# Side-chain changes in an antibody Fv against an archaeal sliding clamp

A loop arginine, set beside a cluster of nonpolar side chains, is the most distinctive residue at this site on DNA polymerase sliding clamp 1 (pcn1) from Pyrobaculum aerophilum. Every structure and binding effect described here is computed, not measured.

Target sequence: MAKQVLTYIDAKEFAYIIDSISVLVEEANFLIRNDGLYLRALDVSRTAMVDLAIPKESFEEFPEVEELRFGLNFKELKKLLRRVKKGDKISMEFEEGRVRIKLIGKSVRSIVVPSIEVVGEELPTPKVVYTAMVKAASDVLATAVKDADAVADEVKFEASEEALIISASSDKGEVEVKLDKNSELVYEFDVKEPASARFSLEYLVDITSKTSKISDIVTIELATAKPIYLSFDIPAGGKISYFIAPRVE

Starting antibody Fv: VH: QVQLQQSGPGLVKPSQTLSLTCAISGDSVSSNSAAWNWIRQSPSRGLEWLGRTYYRSKWYNDYAESVKSRITINPDTSKNQFSLQLNSVTPEDTAVYYCARDEGSQASMEDYFGTDAFDIWGQGTMVTVSS VL: DIQMTQSPSSLSASVGDRVTITCRTSQSISSYLNWYQQKPGKAPKLLIYAASSLQSGVPSRFSGSGSGTDFTLTISSLQPEDFATYYCQQSYTFGQGTKVEIK

Co-folded model of the target and the binder:
Amino acid sequence: MAKQVLTYIDAKEFAYIIDSISVLVEEANFLIRNDGLYLRALDVSRTAMVDLAIPKESFEEFPEVEELRFGLNFKELKKLLRRVKKGDKISMEFEEGRVRIKLIGKSVRSIVVPSIEVVGEELPTPKVVYTAMVKAASDVLATAVKDADAVADEVKFEASEEALIISASSDKGEVEVKLDKNSELVYEFDVKEPASARFSLEYLVDITSKTSKISDIVTIELATAKPIYLSFDIPAGGKISYFIAPRVE
Amino acid sequence: QVQLQQSGPGLVKPSQTLSLTCAISGDSVSSNSAAWNWIRQSPSRGLEWLGRTYYRSKWYNDYAESVKSRITINPDTSKNQFSLQLNSVTPEDTAVYYCARDEGSQASMEDYFGTDAFDIWGQGTMVTVSS
Amino acid sequence: DIQMTQSPSSLSASVGDRVTITCRTSQSISSYLNWYQQKPGKAPKLLIYAASSLQSGVPSRFSGSGSGTDFTLTISSLQPEDFATYYCQQSYTFGQGTKVEIK
């Protein structure tokens, strides 16, 4: 009997999750515990962190283990996942030194990839006290960030009691997107203290573009001159989120 | 360039309060990227972290459980200093006391992991607890 | 209840030797490990932070590696100024030290 099999009902959603993680890293460790699937990784420049948590209840099958750690390179996995169809399931069987990955639909398609050693310590949760939170349509954030990227290499987020302002300025022009707290595209707005910070656009366009395929809603948390926190709830359960370090003033 | 200069008495009687001060030059005690620590060293216990103070929109303190009931660390922004007070000392508190900065690197996410790399140290103050 | 144990407690070596010091934690706590050098009468000096990142101004002969509960400091070619005591540190806990002495 196979004891170490993980089956996720929505293979397409899982493919979007992998695609979203791979914005920051080409390889990372997955951690399977008795309560869920976890991943944390820093990009090469150490300015951005991705955090994945999917509870075991989100899986059709989940291993009974105390702890299981696998490093995967996403290049081969993404090749398989490009072929995912609606209705496919994805199964991962963890073996000594390798992972057998299957797409289960009208037919079964599979690859075997090596489990690799990804060097690095387990990353702690960033210790940031946020003063502003906005939940909004994820498409709106993706569009705002893409517009900012057209004119600059950094973007400014400003949260006031009335609105979230996303802006960029350079020799090429200026962009400003205002998300009024009363907009129908803003679902929650909680600003305890105004917050302002600037961030590199290096990853933001791809992060917001990829994750908008997972969730229609983004949670944005800000504090002055602190990492921005972007969180996306996964429909089947769990969360993928990002921290991006601010530009130093 | 950043320097920490310690001051305070080297002899304290049992049951009294140990009090030390660390003066900062080349940085600010209210820096939003740094935290200001006290660490002690003795032959029997080695290096032992005691606590820290830091400013992140407001002032925070973290203290080691072993001394939490007896320790206070305070910033003084007007003098650009921070202090250690350790109440009810015993001979077991005899040690060299260091102040130290931990700081984040270059807008890195590592700055926010509750960093614990101590990159700048004071010169050390030998404190003896004896009658 | 986390303990950090360095190995060896002391070692004797000659200039030019490759020196390896290990640090083992009783549990993984998802924190970065740091390495310090201390000479008698002086404060510790940071060498390596975040397991493998070299502190500014530290010679490239120093390197760090490891993950989980096992970490290593390596001096690729020992120099006269490298005779000192070395400490690992993770979170707020320090190892007991490794003294590197002249043969």

Binder residues are marked VH or VL, and unmarked residues belong to the target. Numbering is sequential along each chain and follows no antibody scheme.

## 1. VH D116→G and VL A50→K

These changes remove an acid from CDR-H3 and add a basic side chain to CDR-L2. The starting design cannot be placed reliably on the target, so neither old residue has assignable contacts. Predicted binding is about the same, and the start remains the running best. Making the binder more positive in this way leaves its position unresolved.

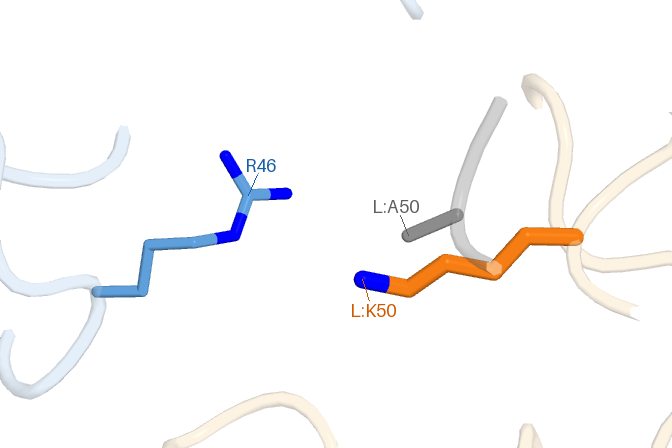
VL A50→K is shown with R46, with the old side chain in gray, the new one in orange and the target residue in blue. Throughout, dashed lines are the polar contacts of just the one model drawn; the discussion ignores those that don't recur across predictions.

## 2. VH M109→I and VH D116→G

The same glycine now accompanies a branched isoleucine in place of a flexible CDR-H3 methionine, whose contacts are likewise unknown. The computed effect is roughly neutral, and neither change is kept. With no dependable pose, the fit of the isoleucine cannot be judged.

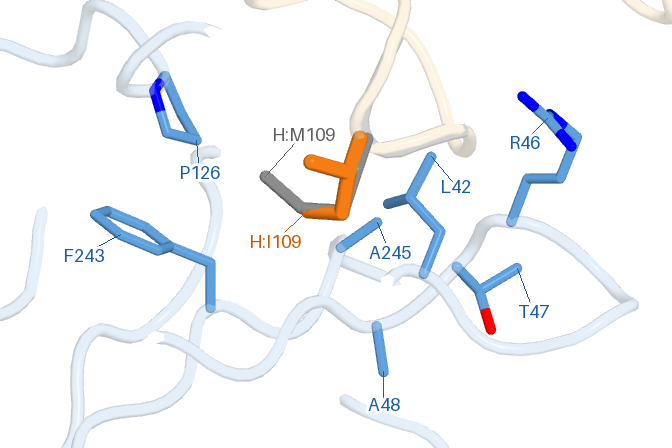
VH M109→I appears among L42, R46, T47, A48, P126, F243 and A245.

## 3. VH G114→D, VH T115→S and VH D116→G

An acid and a glycine trade places in CDR-H3, and the threonine between them loses its methyl group. None of the old residues has known contacts. The variant is predicted to bind as poorly as the start and is set aside. Moving the charge along the loop produces no defined interface.

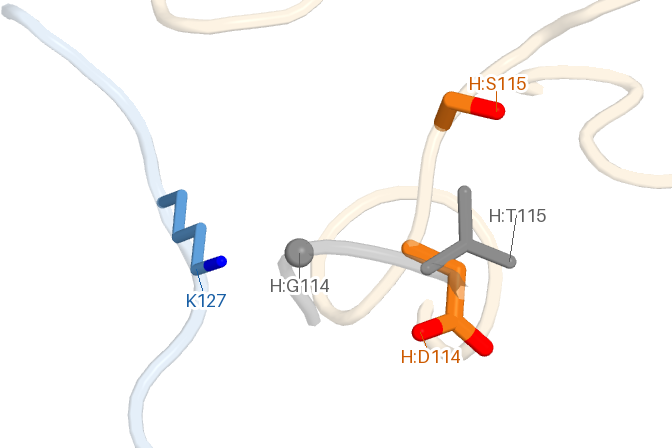
VH G114→D and VH T115→S are drawn with K127.

## 4. VH D116→G and VL A50→Y

The CDR-H3 glycine is paired with a large aromatic residue in CDR-L2, again replacing residues with no known partners. The pair is predicted to strengthen binding, and this variant becomes the running best.

The binder now has a defined pose, yet neither new residue touches the target consistently. Variant 1 differs only in having lysine at VL position 50, which points to the tyrosine. Its ring may support the neighboring binding loops, but the contacts do not explain the gain.

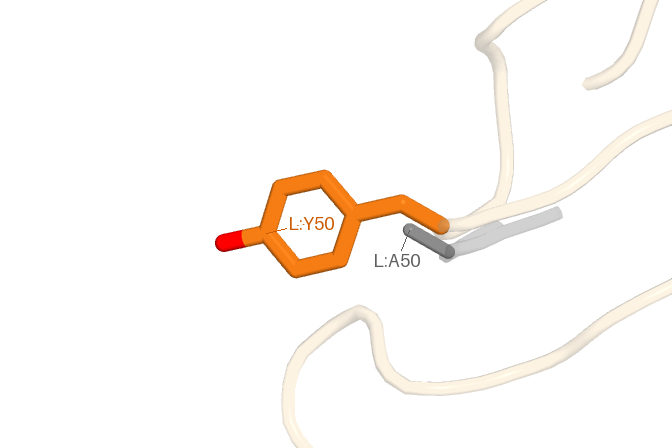
VL A50→Y is shown with the old binder laid onto the new pose and no target residue close enough to draw.

## 5. VH S108→T and VL Y50→A

VH S108, in CDR-H3, hydrogen-bonds to the backbone of R46 and here gains a methyl group. VL Y50, which has no steady target partner, returns to alanine. The predicted effect is slightly negative, so variant 4 stays the running best.

The pose becomes uncertain. Threonine retains a hydroxyl but could crowd the hydrogen bond, although losing the tyrosine may be explanation enough.

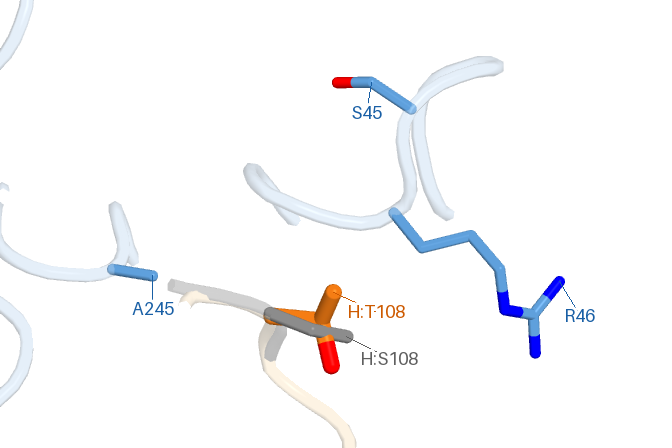
VH S108→T is drawn with S45, R46 and A245.

## 6. VH N61→D and VL Y50→A

An amide in CDR-H2 becomes an acid, and the CDR-L2 tyrosine is again removed. Neither old residue makes lasting contact with the target. This variant is predicted to bind more weakly and is dropped. It has no reliable placement, and any cost of the new charge cannot be separated from that of the missing ring.

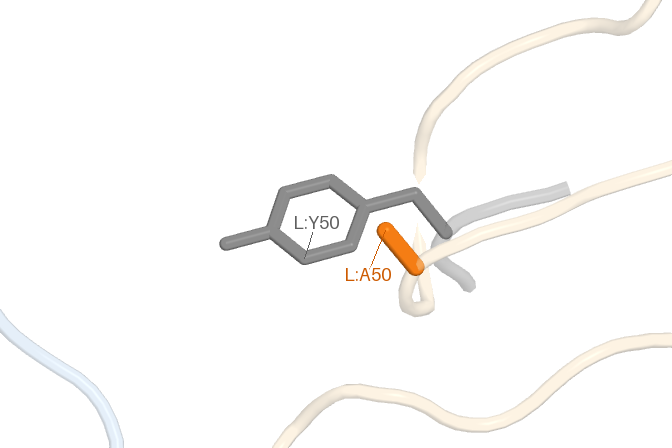
VL Y50→A appears with no target residue near enough to draw.

## 7. VH A107→R and VL Y50→A

VH A107, in CDR-H3, only grazes R46, T47, A245, P246 and V248. It becomes arginine, while the noncontacting VL Y50 becomes alanine. The combination is computed to be slightly unfavorable and is not kept.

No trustworthy pose emerges. A long cation might fit poorly near R46, but the simultaneous loss of tyrosine leaves that untested.

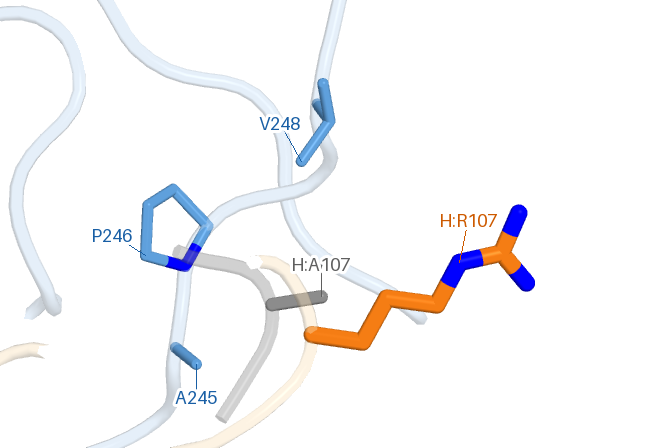
VH A107→R is shown with A245, P246 and V248.

## 8. VL Y50→A and VL Y92→W

The aromatic ring in CDR-L2 is removed and one in CDR-L3 is enlarged. Neither tyrosine has a persistent target contact. The changes are predicted to weaken binding, leaving variant 4 in place.

The binder's position is again unresolved. Variants 5 through 8 share this behavior and the alanine at VL position 50, which suggests a common cause.

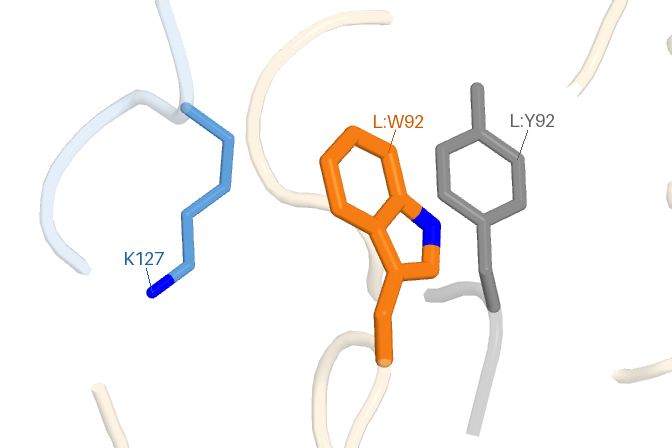
VL Y92→W is drawn with K127.

## 9. VH M109→I, VH G116→D and VL S91→E

VH M109 lies in a largely nonpolar pocket formed by L42, T47, A48, P126, P227, F243, I244 and A245, and shares a backbone hydrogen bond with R46. VH G116, which reverts to aspartate, has no steady contact. VL S91, in CDR-L3, hydrogen-bonds to K127. With all three changes, the variant is predicted to bind far more tightly and becomes the running best.

VL E91 rests against K127 and forms a salt bridge with it. VH I109 keeps the backbone bond and most pocket contacts, exchanging P126 for M49, while VH D116 finds no regular partner. Elsewhere, VH E110 meets L42, VH Y112 meets P126 and VH F113 meets T125, but VH Y60 loses its packing against T224. Pairing the lysine with a carboxylate is a plausible source of the gain, though this variant does not isolate it.

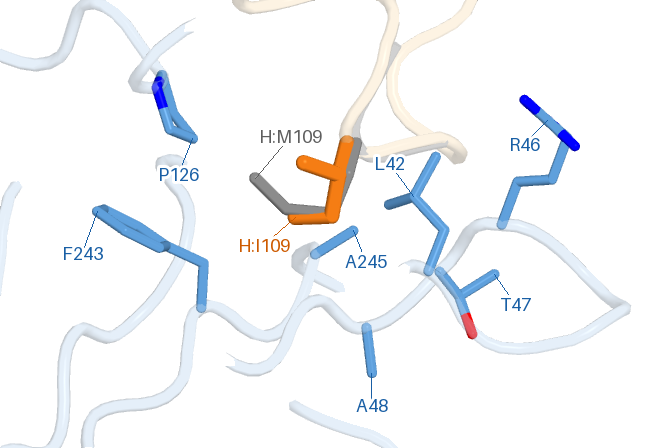
VH M109→I is shown with L42, R46, T47, A48, P126, F243 and A245.

## 10. VH I109→M

A single change restores methionine where isoleucine fills the pocket and reaches M49. Predicted binding is essentially unchanged, so the running best keeps isoleucine.

Methionine touches P126 instead of M49 and preserves the backbone bond to R46. VH N32 gains packing and a hydrogen bond to the backbone of E249, and VH Y112 shifts from P126 to K226. VH E110 loses L42, and VH F113 loses L123. The pocket appears to accept either side chain, which assigns the gain in variant 9 to its other two changes.

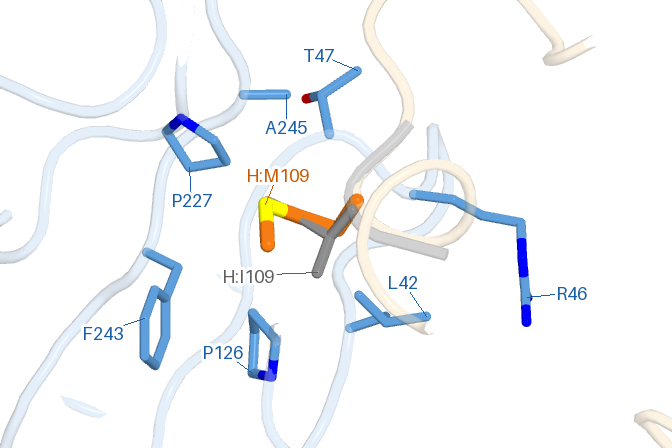
VH I109→M appears among L42, R46, T47, P126, P227, F243 and A245.

## 11. VH K58→I, VH Q106→L and VH I109→Y

VH K58, in CDR-H2, forms a salt bridge with E193 and lies against T224. In CDR-H3, VH Q106 brushes A245, P246 and V248, and VH I109 occupies the pocket. Replacing all three is computed to be strongly unfavorable, and variant 9 stands.

No reliable interface remains. Isoleucine cannot sustain the salt bridge, tyrosine may be too bulky for the pocket, and leucine removes a polar group. Any of these could contribute.

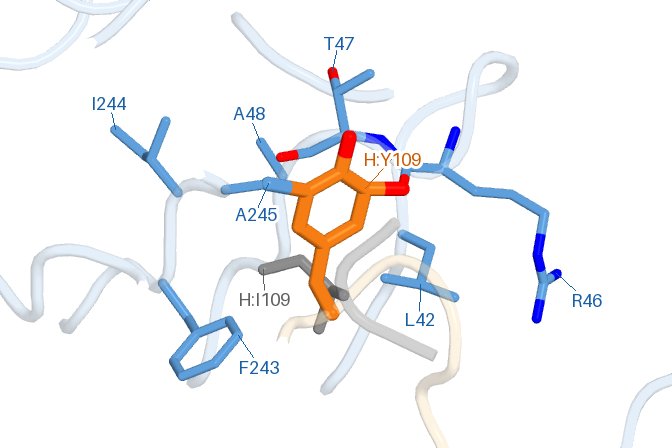
VH I109→Y is drawn with L42, R46, T47, A48, F243, I244 and A245.

## 12. VH I109→M and VH T115→V

The pocket isoleucine again becomes methionine. VH T115, a CDR-H3 residue without steady target contact, exchanges its hydroxyl for a methyl group. The predicted effect is slightly positive, and both changes enter the running best.

VH M109 makes the same contacts as in variant 10, and VH V115 has no consistent partner. VH Y112 moves from P126 to K226, VH E110 loses L42, and VH F113 loses T125. Because methionine alone is about neutral, valine probably supplies the small gain, perhaps through packing within the binder. The target contacts offer no clear reason.

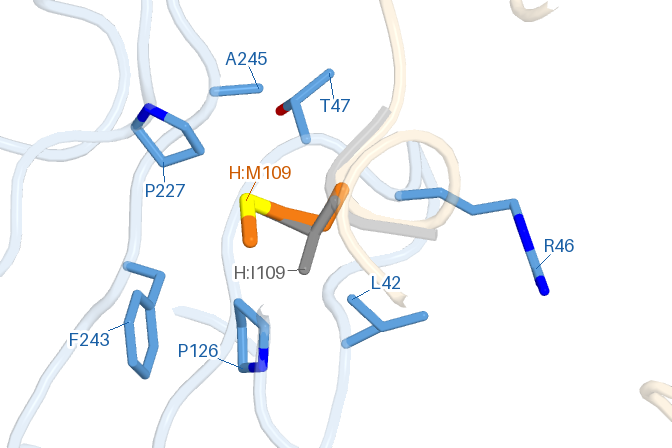
VH I109→M is shown with L42, R46, T47, P126, P227, F243 and A245.

## 13. VL Y50→A and VL E91→S

Both VL positions revert to their starting residues. VL Y50 has no steady target contact, whereas VL E91 pairs with K127. The reversions are predicted to weaken binding greatly and are not kept.

The binder can no longer be placed with confidence. Serine cannot replace the charge pairing, and alanine may withdraw indirect support, but their shares of the loss are unknown.

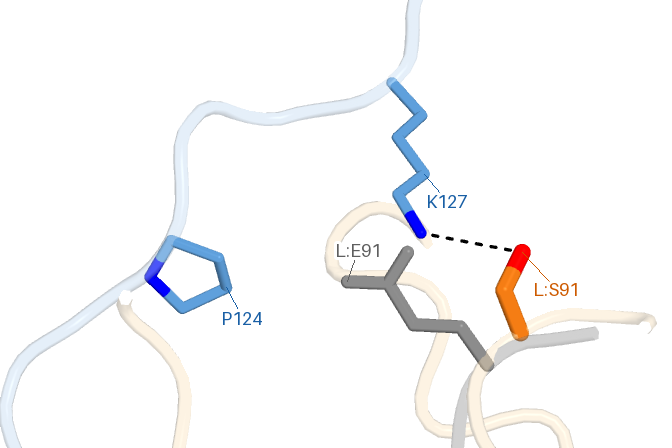
VL E91→S appears with P124 and K127.

## 14. VH M109→I and VH V115→P

Isoleucine replaces the methionine that fills the pocket and bonds to the R46 backbone, while proline replaces the noncontacting valine. This variant is predicted to bind far more weakly and is discarded.

Its pose is undefined. Since isoleucine is tolerated in variant 9, proline is the likelier cause. It restricts the backbone and lacks an amide hydrogen, so it could distort CDR-H3.

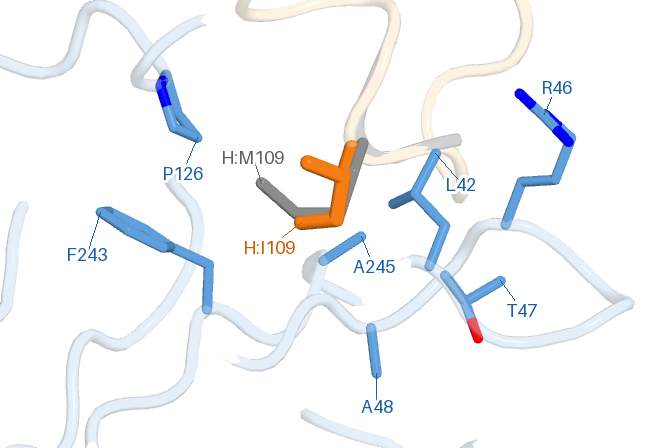
VH M109→I is drawn among L42, R46, T47, A48, P126, F243 and A245.

## Final design and site preferences

Variant 12 is the best overall and differs from the start by VH T115→V, VL A50→Y and VL S91→E. It is predicted to bind far more tightly than the start, with moderate confidence in the modelled interface.

Final sequence: VH: QVQLQQSGPGLVKPSQTLSLTCAISGDSVSSNSAAWNWIRQSPSRGLEWLGRTYYRSKWYNDYAESVKSRITINPDTSKNQFSLQLNSVTPEDTAVYYCARDEGSQASMEDYFGVDAFDIWGQGTMVTVSS VL: DIQMTQSPSSLSASVGDRVTITCRTSQSISSYLNWYQQKPGKAPKLLIYYASSLQSGVPSRFSGSGSGTDFTLTISSLQPEDFATYYCQQEYTFGQGTKVEIK

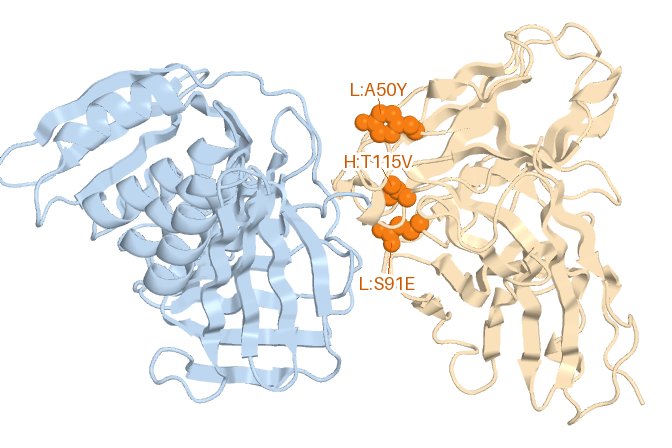
The whole final complex shows the target in pale blue, the binder in pale orange and the side chains that differ from the start as orange spheres.

The predictions favor an interface centered on CDR-H3, with methionine or isoleucine at VH position 109 filling the nonpolar pocket. Beside it, VH S108 and VH M109 hydrogen-bond to the backbone of R46, and VH E110 pairs with its charge. Aromatic residues extend the contact: VH Y112 lies against K226, P227 and P246 and shares a backbone bond with K127, while VH F113 covers M49, P124 and P126.

Around this core, the modelled interface matches opposite charges, VL E91 with K127 and VH K58 with E193. VH Y54 and VH Y60 add hydrogen bonds to K226 and the T224 backbone, respectively. None of these surrounding contacts is tested alone. Away from direct contact, the predictions favor tyrosine at VL position 50 and, slightly, valine at VH position 115.

On the evidence of combined changes, the predictions argue against alanine at VL position 50, proline at VH position 115, tyrosine in the pocket, and giving up the salt bridges to K127 or E193.